Scientist: The target is a DUF4258 domain-containing protein from Hyphomicrobiales: MAFENEAGRLRRIARRGTIFFTNHAEIERKKDGIEKLDVINVLGRCTVSLVEVNKENGEEEWRAEGTDNDGRKITAVVVAYEDVAEVKIVTTWANKK

The starting binder is a nanobody: QVQLVESGGGLVQPGGSLRLSCAASGIIFSLSSVGWYRQAPGKQRELVARSNSLGLTSYADSVKGRFTISRDNDKSTVYLQMNSLKPEDTAVYYCNIIHAVGPGGVGYESWGQGTQVTVSS

Backbone model:
């Protein structure tokens, strides 16, 4: 696992913290028929495949991936504010099979 | 429409103090996640302090013990009290607010215009 430390920290926040969906994330999840609870559950057991710094605001963005209960692969790009137990969902989508 | 108005920056000698303010309008401030970032010339913007709606706070290691984030929900304002200022604190400081529209709702991120803090002997 490339980013297991990040994944473990994200799983903890997703289970016990506060999750914010940006307006863009709301638009994208609805396009793919993803409920907010689907994203939250996936983040509770996710892997993290990519960590990049957003050039516009300097925030570290994590690409989290997991499977929903129906076997659909869901990806979310997130920013974790770990010390305040918050995560911002920047965008999310369902991967094709 | 969300507006963020920052104030309180300026020139100060090492060891001095400043208090930054960021007044927000057009949001439910008490439900918002708020933070201060800074960007020094030639460097990437960095998180300085963050406060969630439940009163938990977080600080960069470089400012712990010297800076305090606070909020006044009645005035929809977030503050950064900066004490024991050092030349390395010189930067443009930006407020950031992730504001929610109701419980479990959509968050929207807004940034202030920035206010300059200069610490020089």
């Amino acid at each position: 696992m490339a980013f297991e430390n990040e994944a473990g920290r994200l799983r903890r926040i997703a289970r016990r913290g506060t999750i914010f969906f940006t307006n863009h994330a709301e638009i994208e999840r609805k396009k793919d028929g993803i409920e907010k609870l689907d994203v939250i559950n996936v983040l509770g057991r996710c892997t993290v495949s990519l960590v990049e710094v957003n050039k516009e605001n300097g925030e570290e963005e994590w690409r989290a991936e997991g499977t929903d209960n129906d076997g659909r692969k869901i990806t979310a790009v997130v920013v974790a504010y770990e010390d305040v137990a918050e995560v911002k969902i920047v965008t999310t989508w369902a991967n094709k099979k | 429409q969300v507006q963020l108005v920052e104030s309180g920056g300026g020139l100060v000698q090492p060891g001095g103090s400043l208090r930054l303010s960021c007044a927000a309008s057009g949001i439910i401030f008490s439900l918002s996640s708020v933070g201060w970032y800074r960007q020094a010339p030639g460097k990437q913007r960095e998180l300085v302090a963050r406060s969630n709606s439940l009163g938990l706070t977080s600080y960069a290691d470089s400012v712990k013990g010297r800076f305090t984030i606070s909020r006044d929900n009645d005035k929809s304002t977030v503050y950064l009290q900066m004490n024991s200022l050092k030349p390395e604190d010189t930067a443009v400081y930006y407020c950031n607010i992730i504001h929610a529209v109701g419980p479990g709702g959509v968050g929207y991120e807004s940034w202030g215009q920035g206010t300059q803090v200069t610490v020089s002997s």

Numbering each chain sequentially, how does it sit?

Colleague: All structures and outcomes here are computed, not measured. The nanobody's CDR3 lies along a target strand: I98 rests on target F20 and K88, and G107 pairs backbones with target F21. In CDR2, R50 packs against target Y81 and N52 against target V84 and E86. Framework Y37 and R45 reach target E59 and N57.

Scientist: How does T57L/S58R, in CDR2, rank against the start?

Colleague: Below it in predicted binding, with no reliable placement. S58 originally hydrogen-bonds to target D83, which T57 only brushes. Arginine could complement that acid, but the larger pair may not fit.

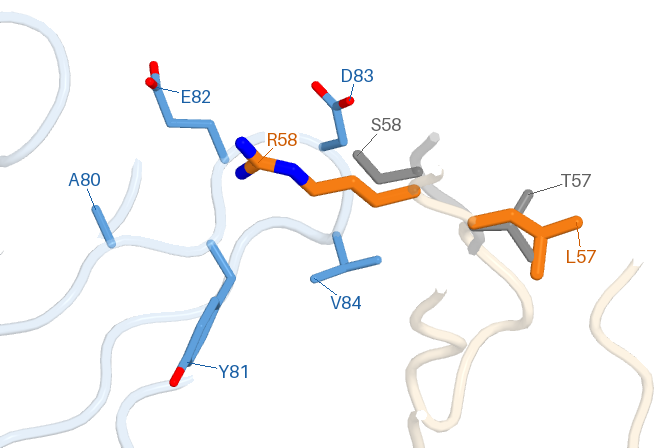
S58R and T57L near target D83 and V84, with old side chains gray, new ones orange and target residues blue. Dashes in these pictures mark polar contacts in a single prediction; only those that persist from model to model count as bonds in the text.

Scientist: Is R50F, also in CDR2, worth pursuing?

Colleague: No, it is predicted to bind far worse, and no convincing complex emerges. R50 lies against target Y81, amid acidic residues. A rigid, neutral ring probably cannot replace its reach and charge.

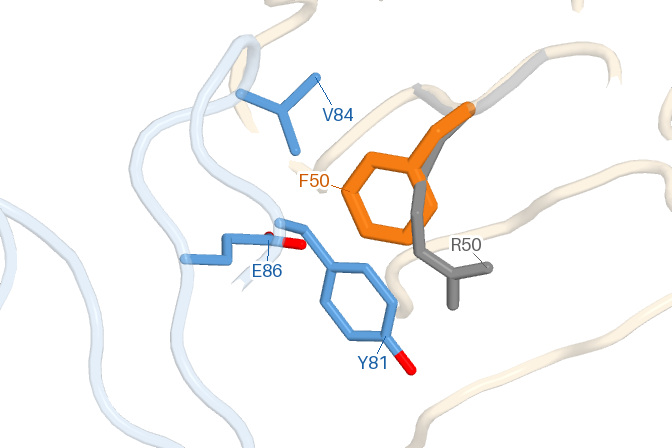
R50F laid onto the starting pose, beside target Y81, V84 and E86.

Scientist: What is the impact of N52R/T57Y in that loop?

Colleague: Strongly negative in the prediction, leaving the pose uncertain. N52's compact amide hydrogen-bonds to the backbone of target V84. Arginine may overshoot it, though the tyrosine could also be responsible.

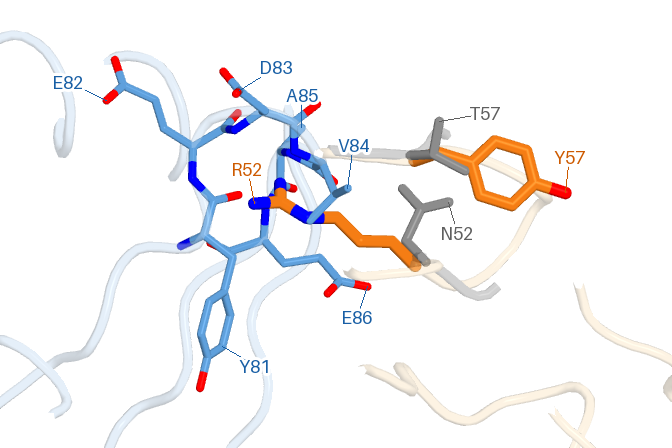
N52R and T57Y laid onto the starting pose, near target D83, V84 and E86.

Scientist: Where does L56E/I98L/H99Y/V106G rank, with one change in CDR2 and the rest in CDR3?

Colleague: Higher in predicted binding, so it becomes the incumbent. L98 keeps target F20 and K88, and Y99 now grazes F20. Position 56 loosens against target V84, and 106 gives up packing on target E26. Framework Q44 gains a hydrogen bond to the backbone of target N54, and L47 meets target Y81. The binder may seat better overall, but no single change can take credit.

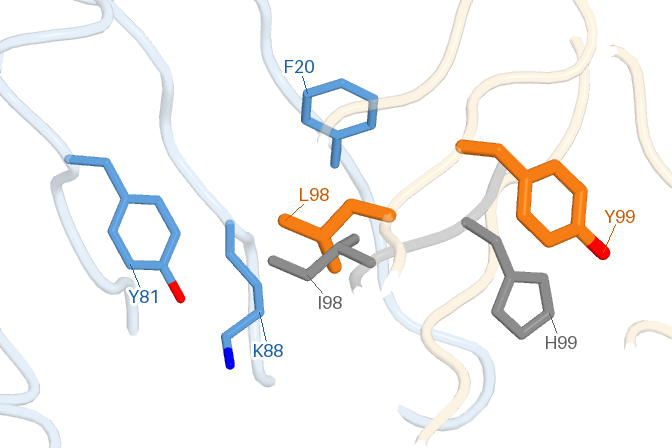
I98L and H99Y near target F20, Y81 and K88.

Scientist: Is S53R/Y99M, in CDR2 and CDR3, worth keeping?

Colleague: Yes, it is predicted to bind better and takes over. Position 53 adds target T18 to its light touch on target E86, and 99 adds target F21 to F20. Positive charge near E86 may help, though such faint contacts explain little.

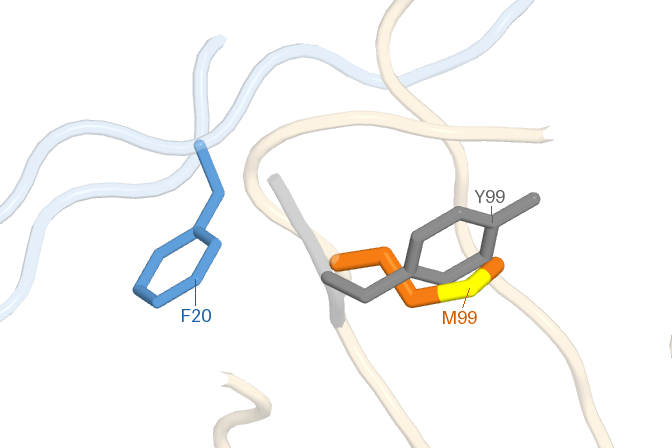
Y99M beside target F20.

Scientist: What does M99E/G107H do in CDR3?

Colleague: Its predicted effect is negative. E99 only skims target F20. Unlike the loosely touching glycine, H107 packs on target F20 and F21 and bonds to F21's backbone, but binder Y108 loses its own backbone pairing there. That may be a poor trade.

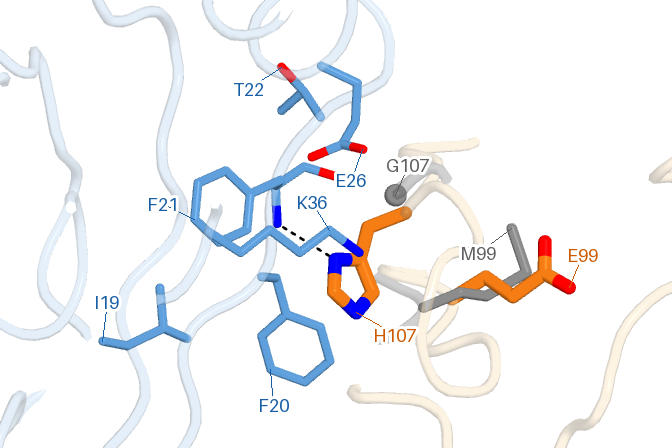
G107H and M99E near target F20, F21 and E26.

Scientist: How does L31V/E56D/M99L/Y108N rank, spanning all the CDRs?

Colleague: Below the incumbent, by prediction. V31 falls away from target F20, while D56 and L99 touch only lightly. N108 still bonds to target F21 but loses tyrosine's packing on target N23. That loss, or D56 approaching like-charged target D83, could matter.

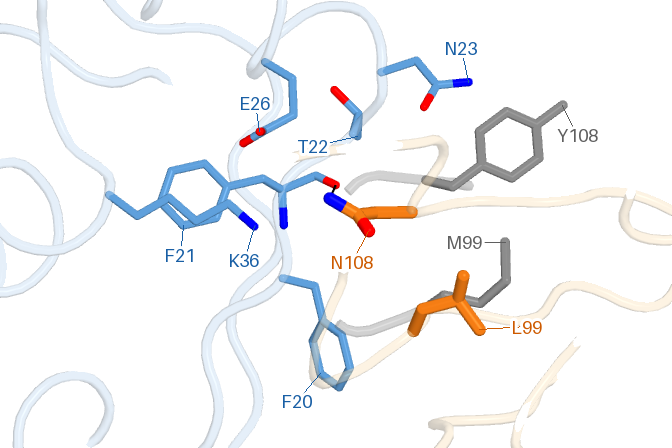
Y108N and M99L near target F20, F21 and N23.

Scientist: Is E56S/L98F/M99Y/G106V, mostly in CDR3, worth pursuing?

Colleague: No, predicted binding is much worse, without a dependable pose. Of the replaced residues only L98 packs firmly, against target F20 and K88, so crowding there is my suspicion.

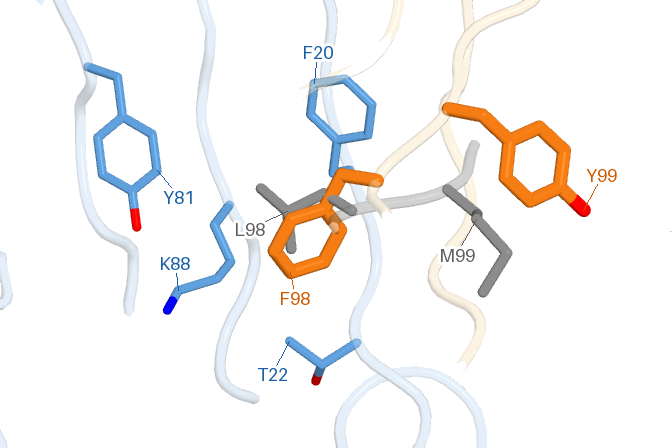
L98F and M99Y near target F20 and K88.

Scientist: How would you describe N52H/R53N/M99W/G106Y, across CDR2 and CDR3?

Colleague: Very unfavorable, as modelled, and the binder shifts. H52 trades the backbone bond with target V84 for one to target E86. N53 leaves target T18, W99 grazes target F20, and Y106 gains target F21, K36 and I40. Binder S33 and Y37 lose packing, so the added bulk may displace existing contacts.

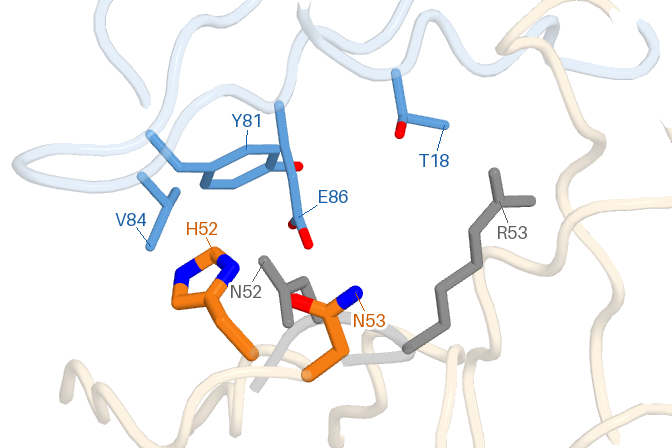
N52H and R53N near target T18, V84 and E86.

Scientist: Where does L98I/M99H, restoring two original CDR3 residues, rank?

Colleague: Far below the incumbent in predicted binding. I98 still meets target F20 and K88, but H99 has no lasting contact, and binder Q44 leaves target G58. These modest differences hardly explain the drop.

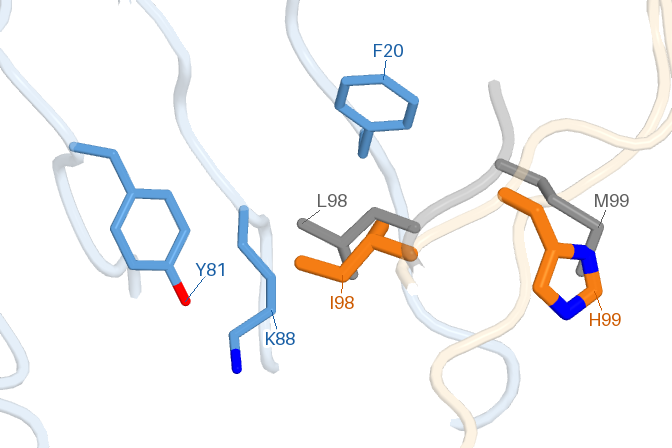
L98I and M99H near target F20 and K88.

Scientist: Is A100L, in CDR3, worth pursuing?

Colleague: Yes, it is expected to bind better and becomes the incumbent. Alanine packs only on target F20, whereas leucine also covers target T18, probably burying more nonpolar surface. Binder R53 gains a hydrogen bond to T18, although binder E109 loses packing on target K88.

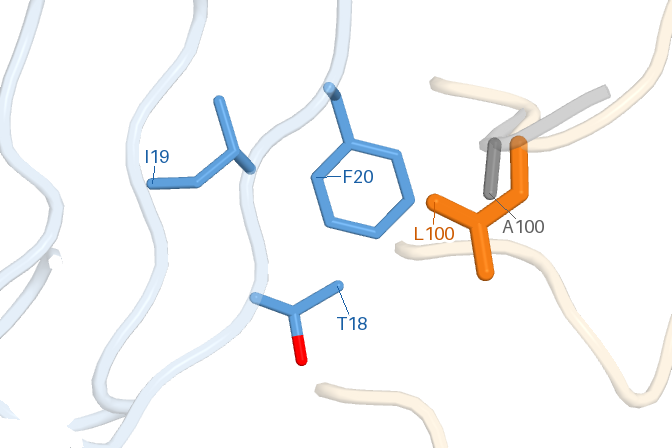
A100L beside target T18, I19 and F20.

Scientist: What is the impact of M99Y next door?

Colleague: Negative, the prediction says. Tyrosine brushes target F20 but no longer F21, the bond from binder R53 to target T18 disappears, and binder E109 nears like-charged target E59. Methionine may help indirectly, by positioning the loop.

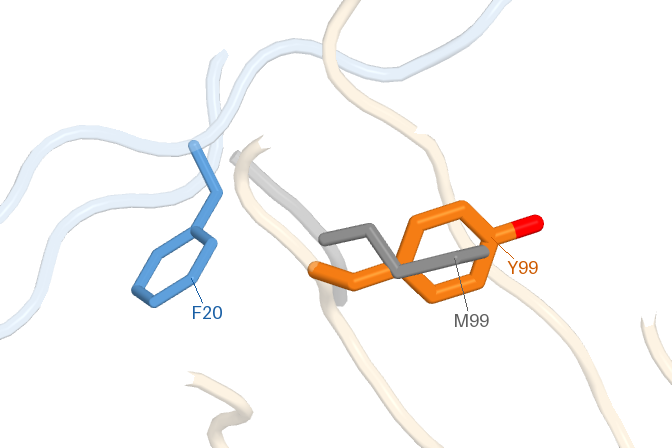
M99Y beside target F20.

Scientist: How does N52Q/Y108E, in CDR2 and CDR3, compare?

Colleague: Predicted binding falls far below the incumbent's, with no trustworthy placement. Glutamine lengthens the amide that bonds to target V84, and glutamate removes the ring against target N23 while adding charge to an acidic neighborhood. Either could be costly.

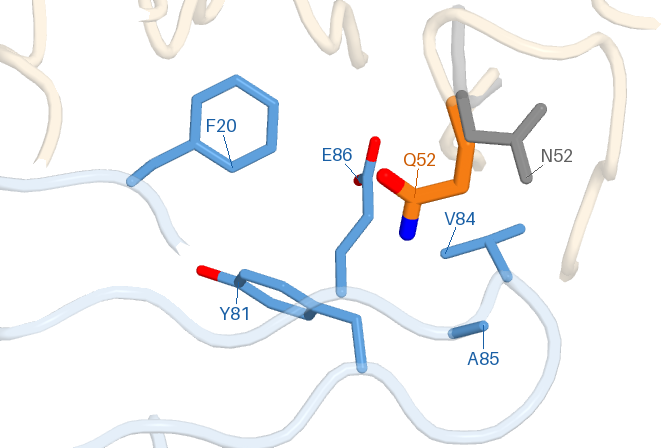
N52Q laid onto the incumbent's pose, near target Y81, V84 and E86.

Scientist: Does R50V/N52E/E56P/L100Y, mainly in CDR2, deserve pursuing?

Colleague: No, it is modelled as far weaker, and its pose is unresolved. It replaces the side chains packing on target Y81, V84 and T18, and may set an acid against target E86. The causes cannot be separated.

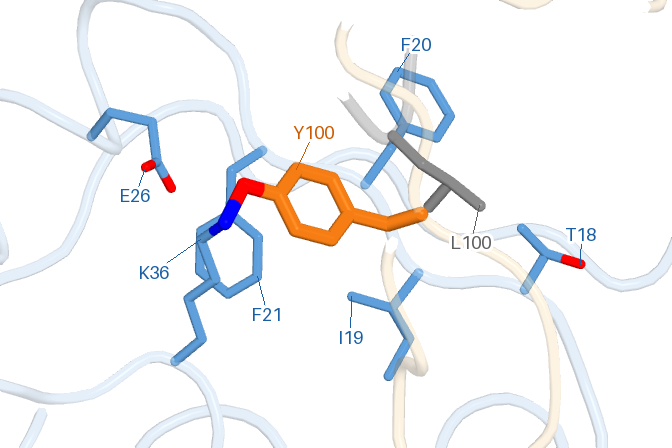
L100Y near target T18, F20 and F21.

Scientist: What effect does V34A/E56S have, in CDR1 and CDR2?

Colleague: A positive one in the prediction, making it the incumbent. Position 34 has no steady target contact either way, and 56 still skims target V84. Removing an acid near target D83 might help, but the contacts don't show why it improves.

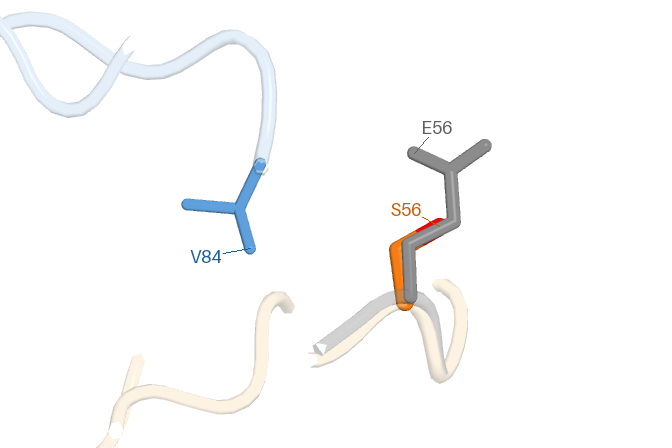
E56S beside target V84.

Scientist: Where does R53N/L100Y, in CDR2 and CDR3, rank?

Colleague: Far lower in predicted binding. Both positions lose target T18, though Y100 keeps target F20. Backbone pairing with target F21 moves from binder Y108 to G107, which loses its bond to target E26. That suggests CDR3 slips along the strand.

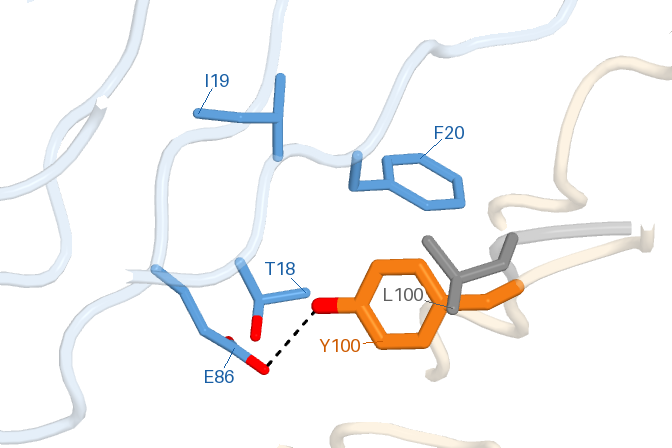
L100Y near target T18, F20 and E86.

Scientist: Is L31I/S33T/R50K/L100N, touching every CDR, worth pursuing?

Colleague: No, expect much weaker binding. I31 and T33 lose target F20, while K50 retains target Y81. N100 gives up target T18 and bonds to the backbone of target I19, and binder Y108 loses its pairing with target F21. New bonds elsewhere apparently cannot compensate.

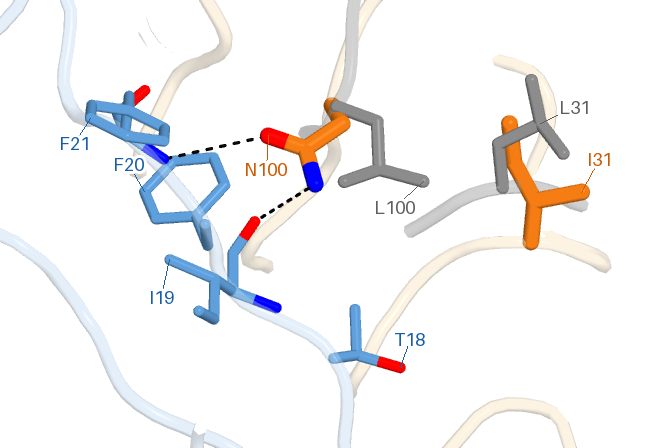
L100N and L31I near target T18, I19 and F20.

Scientist: What is the impact of L98F alone, in CDR3?

Colleague: Severely negative, as computed, with no credible complex. Leucine fits against target F20 and K88, where a ring is probably too large. This could also account for the earlier variant containing F98.

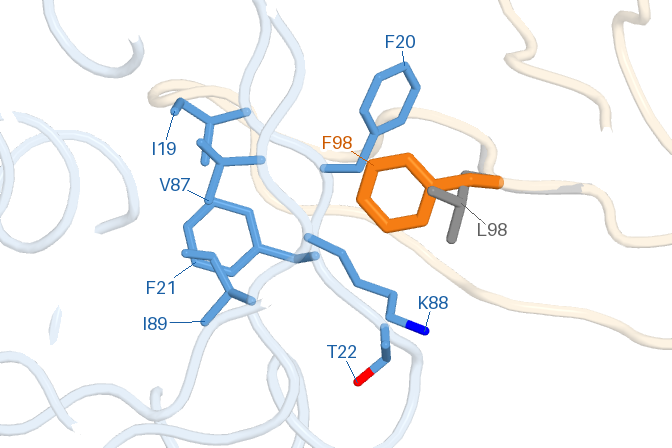
L98F laid onto the incumbent's pose, near target F20, T22 and K88.

Scientist: How does G107N/Y108S, also in CDR3, rank?

Colleague: Far below the incumbent in predicted binding. N107 packs on target N23 but loses glycine's backbone bond to target E26. S108 bonds to target F21 and T22, yet the ring and the backbone-to-backbone pairing are gone, as is binder E109's bond to target N23. The loop probably sits less well.

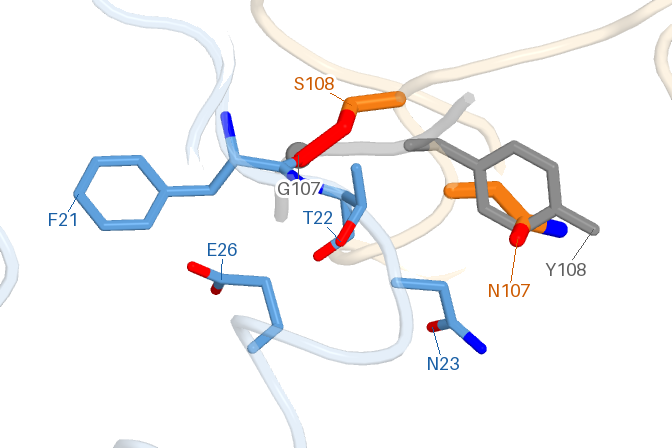
Y108S and G107N near target F21, T22, N23 and E26.

Scientist: Which design is best overall?

Colleague: The one carrying V34A/S53R/L56S/I98L/H99M/A100L/V106G. It is predicted to bind far better than the start, with a confidently modelled interface: QVQLVESGGGLVQPGGSLRLSCAASGIIFSLSSAGWYRQAPGKQRELVARSNRLGSTSYADSVKGRFTISRDNDKSTVYLQMNSLKPEDTAVYYCNILMLVGPGGGGYESWGQGTQVTVSS

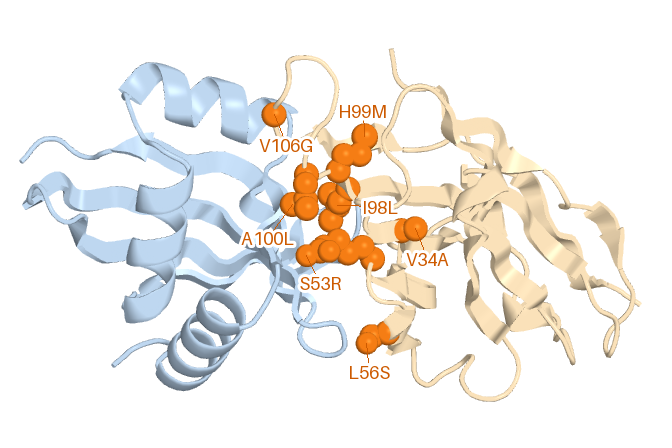
The final complex, with the target pale blue, the binder pale orange and side chains differing from the start as orange spheres.

Scientist: So what does this target want from a binder?

Colleague: The predictions favor aliphatic packing around target F20, with leucine at binder positions 98 and 100, and methionine over tyrosine at 99. They favor G107 and Y108 making backbone bonds to target E26 and F21, with E109 forming a salt bridge to target K88.

On the acidic side, they favor R50 against target Y81, a compact N52 amide at target V84, and S33 bonding to target E86. Framework Y37, Q44, R45 and W111 hold the stretch from target N54 to E59. The support for R53, S56, N52, G107 and Y108 comes from combined changes, so it is less certain.

Avoid phenylalanine at 50 or 98, and be wary of enlarging 52 or disturbing CDR3's backbone pairing, even when new contacts appear in exchange.